Substitutions in a nanobody designed against an SRPBCC family protein

The target was an SRPBCC family protein from Bacteroidota.

Target sequence: MENLSSYESRIGKIRSGEEKIFNFVTDMRNFSRFLPGHTVENWEASADKCSFEVSPVGKSRISIVRKDPYNTVKYTGYGLNNTEFNLWVQLKELHANDTRVKLTIKADLNPGLKMLASKYIKDFLDKLVSGMEEFKDWDNTNC

Starting nanobody, numbered sequentially along the chain: DVQLVESGGGLVQPGGSLRLSCAASESLSRSDLNAWYRQGPGEQRELVAVIAASDLTGYADSVKGRFTISRDNAKNMVYLLMSNLRPEDTAVYYCNRDNKGPWGQGTQVTVSS

Folding the sequences together gives this model.
Amino acid sequence: MENLSSYESRIGKIRSGEEKIFNFVTDMRNFSRFLPGHTVENWEASADKCSFEVSPVGKSRISIVRKDPYNTVKYTGYGLNNTEFNLWVQLKELHANDTRVKLTIKADLNPGLKMLASKYIKDFLDKLVSGMEEFKDWDNTNC
Amino acid sequence: DVQLVESGGGLVQPGGSLRLSCAASESLSRSDLNAWYRQGPGEQRELVAVIAASDLTGYADSVKGRFTISRDNAKNMVYLLMSNLRPEDTAVYYCNRDNKGPWGQGTQVTVSS
Repeated sequence: MENLSSYESRIGKIRSGEEKIFNFVTDMRNFSRFLPGHTVENWEASADKCSFEVSPVGKSRISIVRKDPYNTVKYTGYGLNNTEFNLWVQLKELHANDTRVKLTIKADLNPGLKMLASKYIKDFLDKLVSGMEEFKDWDNTNC
Repeated sequence: DVQLVESGGGLVQPGGSLRLSCAASESLSRSDLNAWYRQGPGEQRELVAVIAASDLTGYADSVKGRFTISRDNAKNMVYLLMSNLRPEDTAVYYCNRDNKGPWGQGTQVTVSS
């Protein structure tokens, strides 16, 4: 029986429309804009993939694998101990320029990796949501 | 083919401290997770602490804040520093590479007044 570990962020509140947010996050070159600068090093990106280091987890890679306009983006990635994971960004526009966001990570973690990583994964997701909440330039087409 | 030998156990009073050692016969692998397990009387072996090659650590809730895992790659050693020991920490303690065999004989920790 498959034993996937699942981690969800808190629900974030973004002062922009879901289409603008969707279009921005589906360009991986924009992904670092949500990250706290002091926790991410060696950033590299193209439109559909990125790589970076997050202390203390280490090297990570993320690629876009599915876009469901304008409410869901699915990514695949590799993180701690070269473990494969999936990441979802889910959006729901409640009103004009008032969108809710939730991030989900799923990965097949053995008990040792789960013991190592669970706190850091949750903290990372909540920090991403906080970065998205503070971000203001969703309309930037020159990014 | 890596042999892991536990030592450092003993009898200690509640509130006391012990440092367990795990000696490896060969260099610790760059990709291995090193872990401490324990098994109390009539109980199943449980994962207590884990350390990755990057020195990232994790702990069971029952020992968090009291136990510290560390490693010394130059000496091929993994350690478990146990503080503020309680009677329920009484167990045989084992080190292992991510639950991969073979298991050693372990080292007995007894916490009793």

All structures and binding effects described here were computed, not measured.

The first mutant changed binder serine 31 to arginine and leucine 56 to proline, which produced weaker predicted binding. Binder Leu56 had rested against target Pro56, Leu116 and Tyr120, while Ser31 grazed target Asn81. The mutant could not be placed reliably, so the loss of leucine's hydrophobic packing was only a plausible cause. The starting nanobody remained the working design.

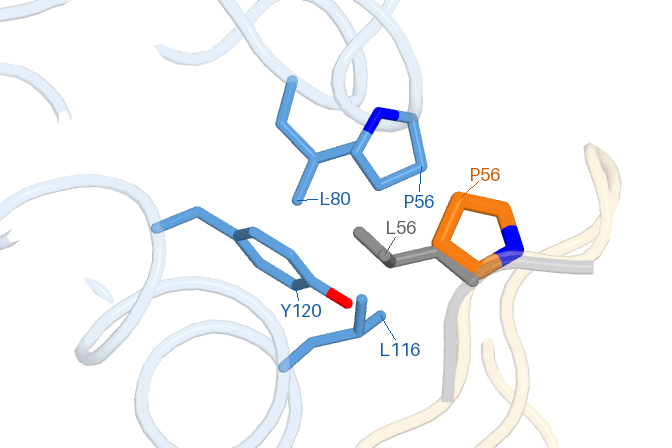
Leucine 56 to proline, with the old side chain gray, the new one orange, and target Pro56, Leu80, Leu116 and Tyr120 blue. Here and below, any dashes link polar atoms that lie close in one sampled model; the description keeps to bonds found in a majority of the models.

With serine 31 to asparagine and alanine 53 to glycine included, the binder was expected to outbind the working design. A glancing contact at binder position 31 became a hydrogen bond between its backbone and that of target Asn81. Gly53 brushed target Pro56 and Leu80, where alanine had made no lasting contact. Binder Ala52 also settled against target Leu80, and the Thr57 backbone bonded to target Lys119. The CDR1 and CDR2 loops seemed to sit closer, though neither substitution could be credited alone. Both were carried forward.

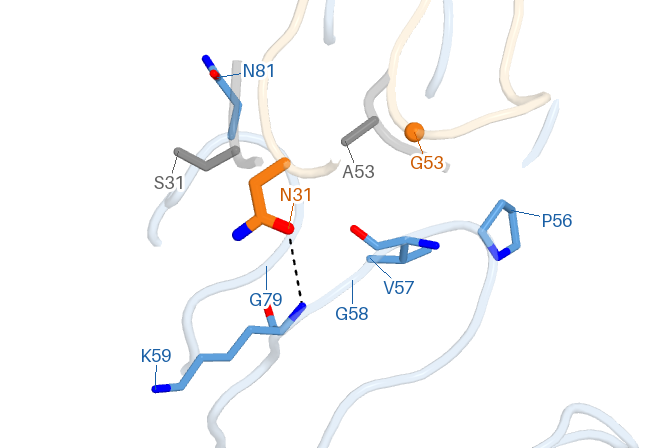
Serine 31 to asparagine and alanine 53 to glycine near target Pro56, Lys59 and Asn81, with the old binder laid onto the new pose.

The mutant combining threonine 57 to valine with aspartate 98 to glutamine showed poorer modelled binding and was dropped. The binder's Thr57 backbone had hydrogen bonded to target Lys119 and Tyr120, whereas Val57 only skimmed target Leu116. Gln98 kept aspartate's bond to target Asn81 but lost the one to Asn110. Either loss could have mattered.

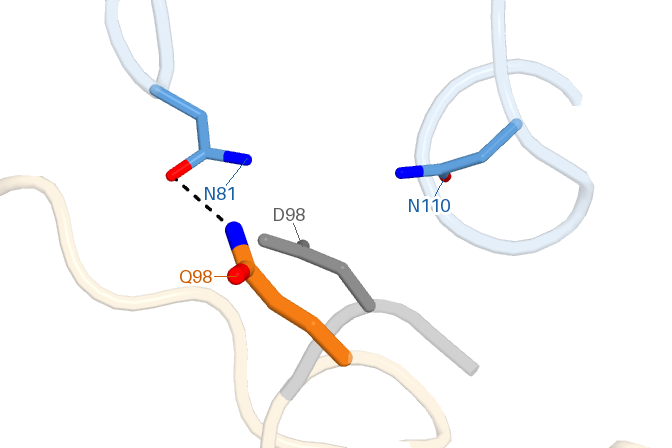
Aspartate 98 to glutamine beside target Asn81 and Asn110.

For predicted binding, arginine 97 to tryptophan was harmful, and arginine stayed. Neither residue made steady contact with the target, but the backbone of binder Thr57 lost its bond to target Lys119. The bulky ring may have acted indirectly, by altering how the nanobody sat.

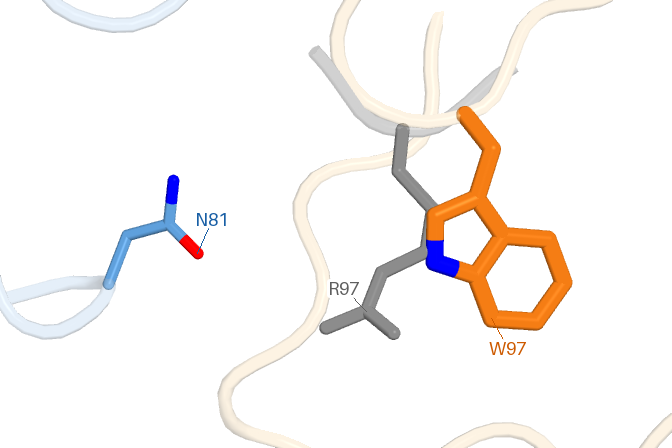
Arginine 97 to tryptophan, shown with target Asn81.

Changing leucine 33 to tryptophan and serine 54 to leucine produced much weaker computed binding, and neither was kept. Binder Leu33 had lain against Gly112 and Leu113 of a target helix, and Ser54 had lightly touched target Ser55 and Pro56. Both replacements were larger and might have crowded the interface, but no dependable pose emerged to confirm this.

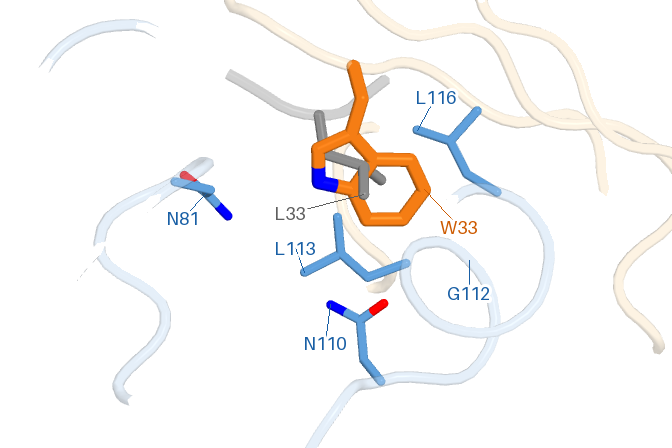
Leucine 33 to tryptophan near target Asn81, Gly112 and Leu113.

With arginine 30 to aspartate, the binder was predicted to outbind the working design by a wide margin. Position 30 had no steady target contact before or after. Elsewhere, the binder's Asn31 backbone gained a hydrogen bond to target Asn81, and Asn99 came to rest on target Asn110. Reversing the charge may have improved the loop's shape or its longer-range electrostatics, although the contacts did not establish a cause. Asp30 joined the working design.

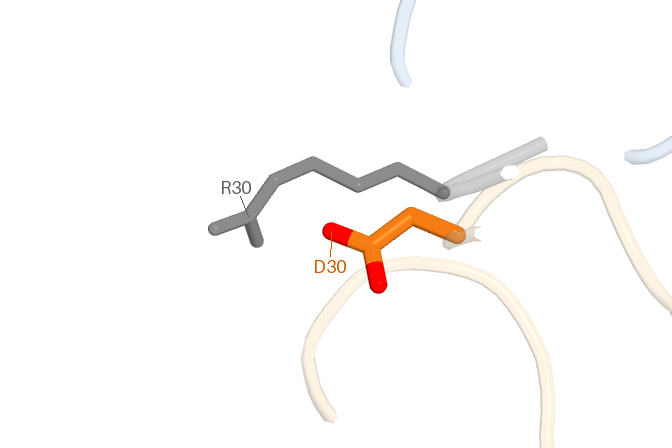
Arginine 30 to aspartate, with no target residue close enough to be drawn.

The mutant carrying valine 50 to histidine and leucine 56 to glycine showed far poorer predicted binding and was set aside. Binder Val50 had packed against target Gly112, Met115 and Leu116, and Leu56 against target Pro56, Leu80 and Tyr120. The nanobody now took a different pose, with His50 against target Lys92 and Leu94 and bonded to the Glu93 backbone, and Gly56 just reaching target Leu94. Removing two hydrophobic anchors probably left too little to hold the original site.

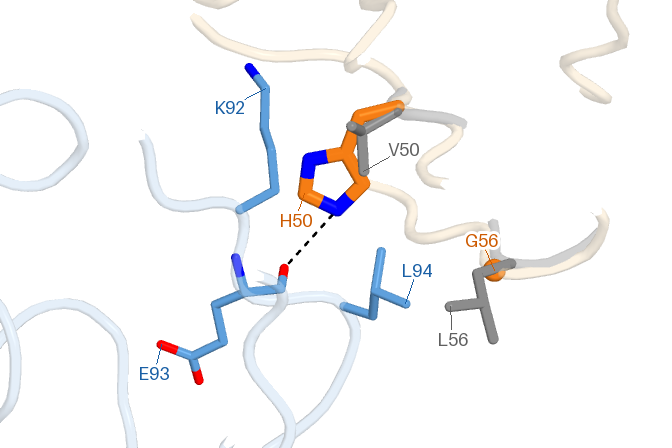
Valine 50 to histidine and leucine 56 to glycine near target Lys92, Glu93 and Leu94, with the old binder laid onto the new pose.

For modelled binding, alanine 52 to leucine together with glycine 58 to alanine was very harmful, and the pair was rejected. Binder Leu52 added target Leu116 to alanine's contact with Leu80, and Ala58 pressed on target Met115 and Leu116, which glycine had only grazed. However, binder Leu56 shifted from target Leu80 and Tyr120 to Leu116, and Ser54 lost its backbone bond with target Pro56. The added bulk appeared to displace existing contacts.

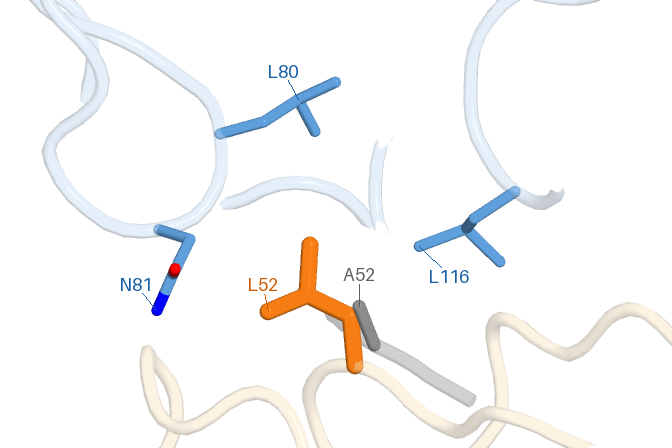
Alanine 52 to leucine beside target Leu80, Asn81 and Leu116.

What asparagine 31 to tyrosine and leucine 56 to phenylalanine produced was much weaker predicted binding, so neither was retained. Binder Tyr31 lay against target Gly58, giving up the backbone bond to Asn81. Phe56 kept target Pro56 and Leu80 but traded Tyr120 for Leu116. Binder Ser54 and Thr57 also lost their backbone bonds, suggesting that one or both rings pushed CDR2 out of position.

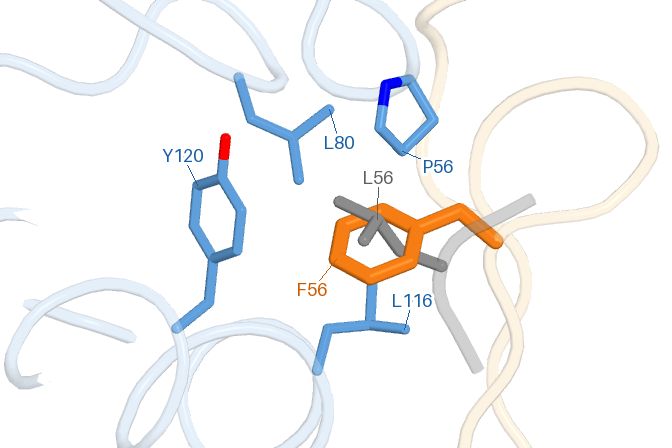
Leucine 56 to phenylalanine among target Pro56, Leu80, Leu116 and Tyr120.

With leucine 33 to isoleucine and aspartate 98 to arginine, the binder was expected to fall far short of the working design, which stood. Ile33 kept target Leu113 but exchanged Gly112 for Asn81, while Arg98 still bonded to target Asn81. Binder Asn31, Leu56 and Asn99 lost interactions with target Asn81, Leu80 and Asn110, respectively. Either the altered branching or the long, positive side chain could have unsettled the fit.

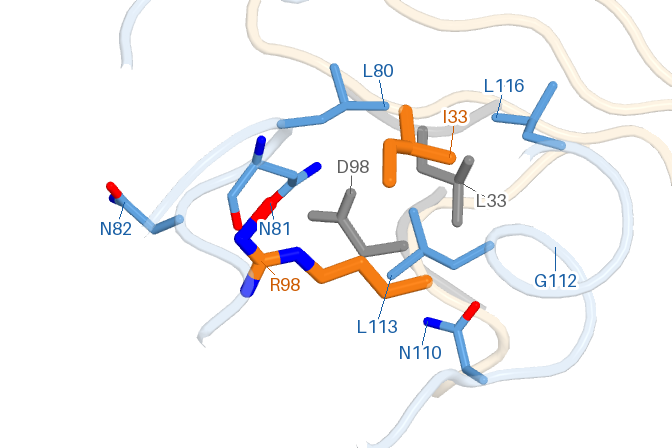
Leucine 33 to isoleucine and aspartate 98 to arginine near target Asn81, Asn110, Gly112 and Leu113.

The mutant with serine 54 to glutamine and leucine 56 to isoleucine showed much poorer computed binding and was discarded. Gln54 lost serine's packing and backbone bond with target Pro56, and Ile56 met target Leu116 instead of Leu80. Binder Thr57 lost its bond to target Lys119, Asn99 left target Asn110, and the Asn31 bond switched to the backbone of target Asn81. CDR2 seemed sensitive to side-chain shape.

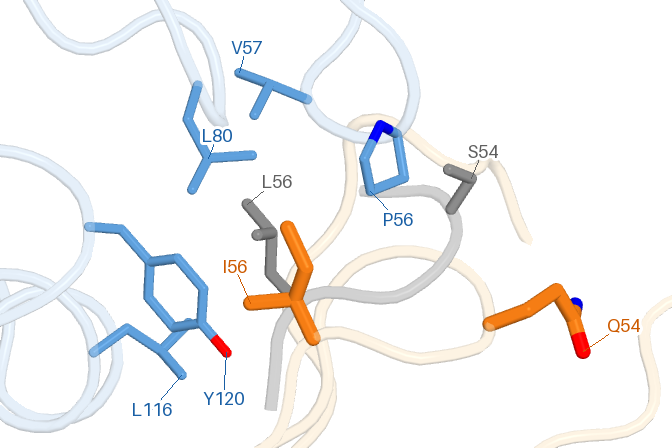
Leucine 56 to isoleucine and serine 54 to glutamine near target Pro56, Leu80, Leu116 and Tyr120.

For predicted binding, asparagine 34 to methionine was very harmful, and asparagine stayed. Neither side chain steadily touched the target, yet binder Ser54 lost its backbone bond with target Pro56. Asn34 may have supported the loops from within, but the contacts did not explain so large an effect.

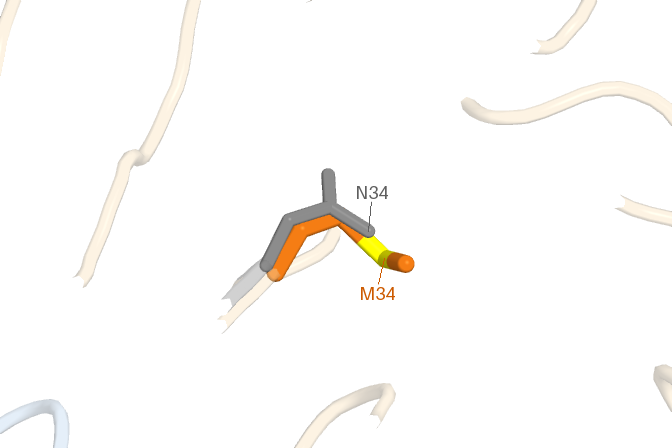
Asparagine 34 to methionine, with no target residue near enough to be drawn.

Changing aspartate 55 to threonine produced far weaker modelled binding and was not adopted. Both residues only brushed target Pro56 and Tyr120. On either side, however, binder Ser54 lost its backbone bond with target Pro56 and Leu56 lost target Leu80. The bond between binder Asn31 and target Asn81 also rearranged. Aspartate probably helped shape the turn that presented its neighbours.

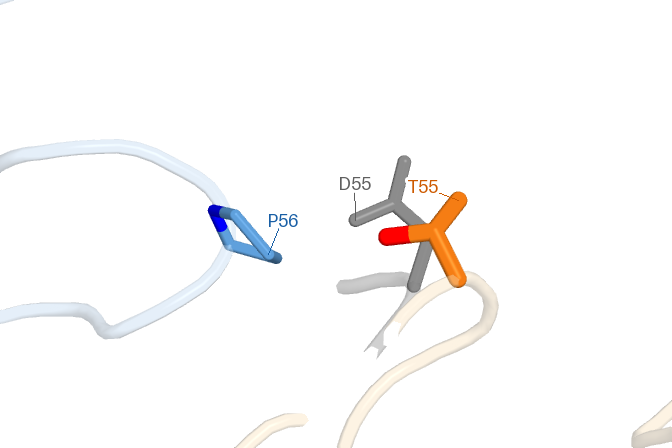
Aspartate 55 to threonine beside target Pro56.

With asparagine 31 to glutamate and glycine 58 to alanine, the binder was predicted to outbind the working design. Glu31 kept the backbone bond to target Asn81 and added a salt bridge with target Lys59. Ala58 turned glycine's light touch into packing against target Met115 and Leu116, and binder Leu33 gained contact with target Asn81. The complementary charge and the extra methyl group could both have helped, and both were carried forward. Ala58's presence here suggested that Leu52 had been the problem in their earlier pairing.

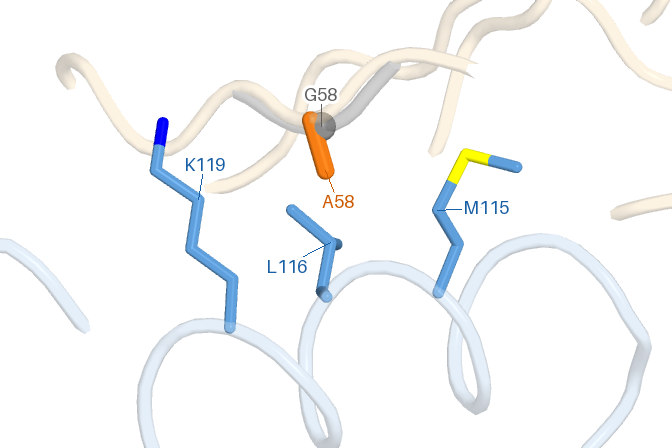
Glycine 58 to alanine beside target Met115, Leu116 and Lys119.

The mutant pairing leucine 56 to phenylalanine with threonine 57 to aspartate showed far poorer predicted binding and was dropped. Phe56 added target Val57 and Leu116 to leucine's partners, but Asp57 lost the backbone bonds to target Lys119 and Tyr120. The binder's Glu31 salt bridge and Ser54's hold on target Pro56 also disappeared. Broader hydrophobic contact apparently could not offset these losses.

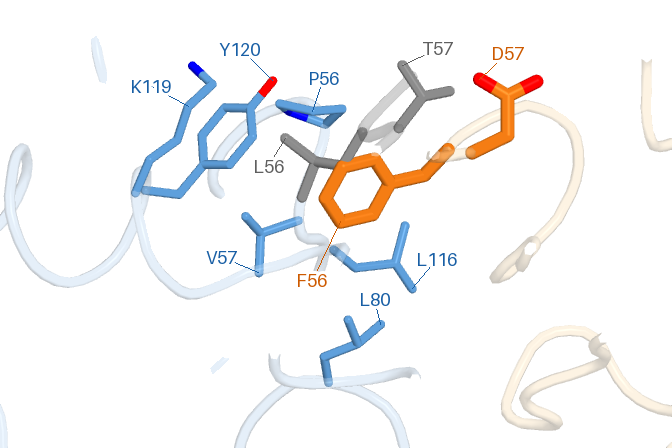
Leucine 56 to phenylalanine and threonine 57 to aspartate near target Pro56, Leu116, Lys119 and Tyr120.

For computed binding, aspartate 98 to glycine was harmful, and aspartate stayed. Binder Asp98 had hydrogen bonded to target Asn81, whereas glycine made no lasting contact. Losing that bond, perhaps along with a looser CDR3, was the likely cost.

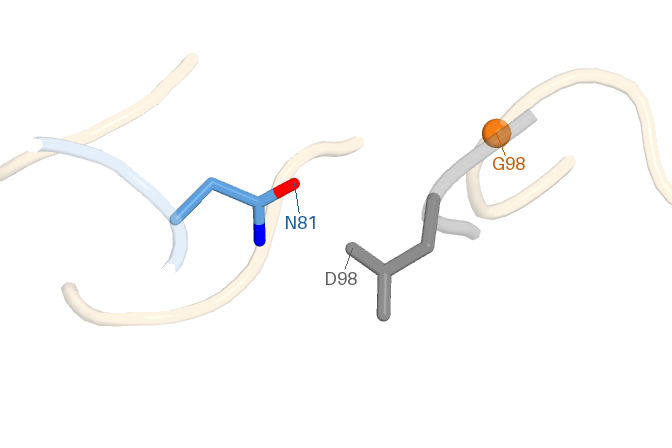
Aspartate 98 to glycine beside target Asn81.

Changing threonine 57 to histidine and alanine 58 to arginine produced much weaker predicted binding, and neither was kept. Arg58 still lay against target Met115 and Leu116, but His57 merely grazed target Leu116 and Tyr120, without threonine's backbone bonds. Valine and aspartate had lost those bonds too, suggesting that threonine helped orient this stretch of backbone.

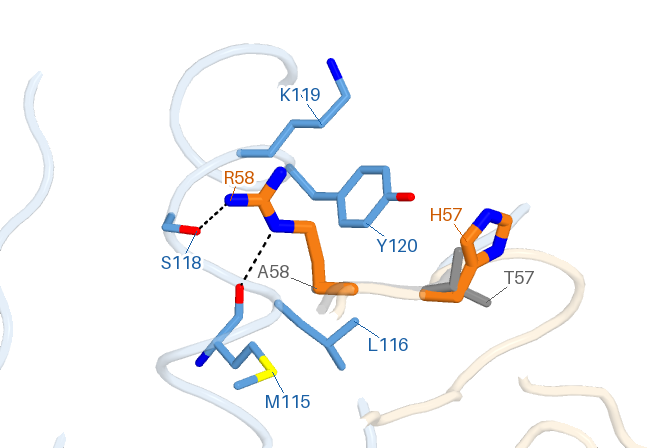
Alanine 58 to arginine and threonine 57 to histidine near target Met115, Leu116, Lys119 and Tyr120.

With aspartate 32 to tyrosine and leucine 56 to aspartate, the binder was expected to greatly underperform the working design, which stood. Tyr32 stayed peripheral, brushing target Asn82 as well as Asn81. Asp56 gave up leucine's packing and only skimmed target Leu116, probably because a carboxylate suited this nonpolar patch poorly. Binder Glu31 also lost its links to target Lys59 and Asn81, and Ala52 left target Leu80.

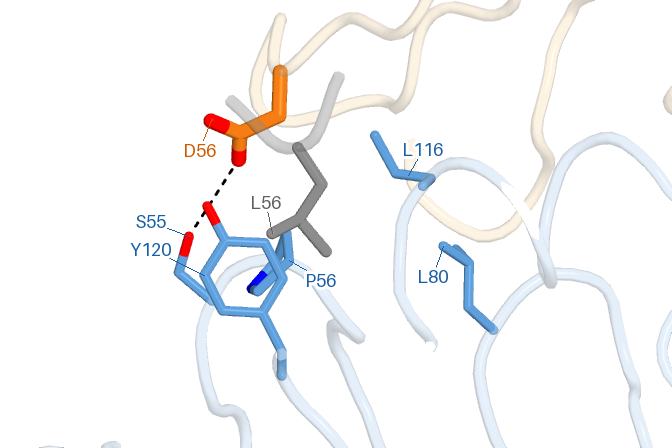
Leucine 56 to aspartate among target Pro56, Leu80, Leu116 and Tyr120.

The best design overall carried arginine 30 to aspartate, serine 31 to glutamate, alanine 53 to glycine and glycine 58 to alanine. Its interface was modelled with confidence, and it was predicted to bind far better than the starting nanobody.

Final sequence: DVQLVESGGGLVQPGGSLRLSCAASESLSDEDLNAWYRQGPGEQRELVAVIAGSDLTAYADSVKGRFTISRDNAKNMVYLLMSNLRPEDTAVYYCNRDNKGPWGQGTQVTVSS

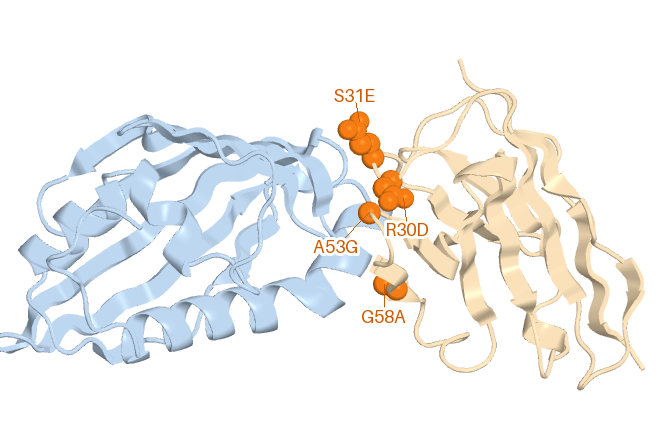
The whole final complex, with the target pale blue, the binder pale orange and the side chains that differ from the start as orange spheres.

The predictions favored a binder with compact aliphatic side chains against the target's nonpolar surface. Binder Leu33, Leu47, Val50 and Ala58 covered the target helix between Pro111 and Leu116, Ala52 met target Leu80, and Leu56 lay against target Pro56, Leu80 and Tyr120. Around this core, they favored glutamate at binder position 31 to reach target Lys59, aspartate at 98 for target Asn81, and Asn99 against target Asn110 and Pro111. Small polar residues at binder positions 54 and 57, serine and threonine, went with backbone bonds to target Pro56, Lys119 and Tyr120.

Binder Asp30, Asn34, Asp55 and Arg97 were each preferred to the one alternative compared, despite little or no direct contact. The predictions argued against added bulk at binder positions 33, 52 and 54, and against replacing Val50, Leu56 or Thr57, although all of those substitutions were tested only in pairs. They also disfavored extra packing that came at the expense of CDR2's backbone hydrogen bonds.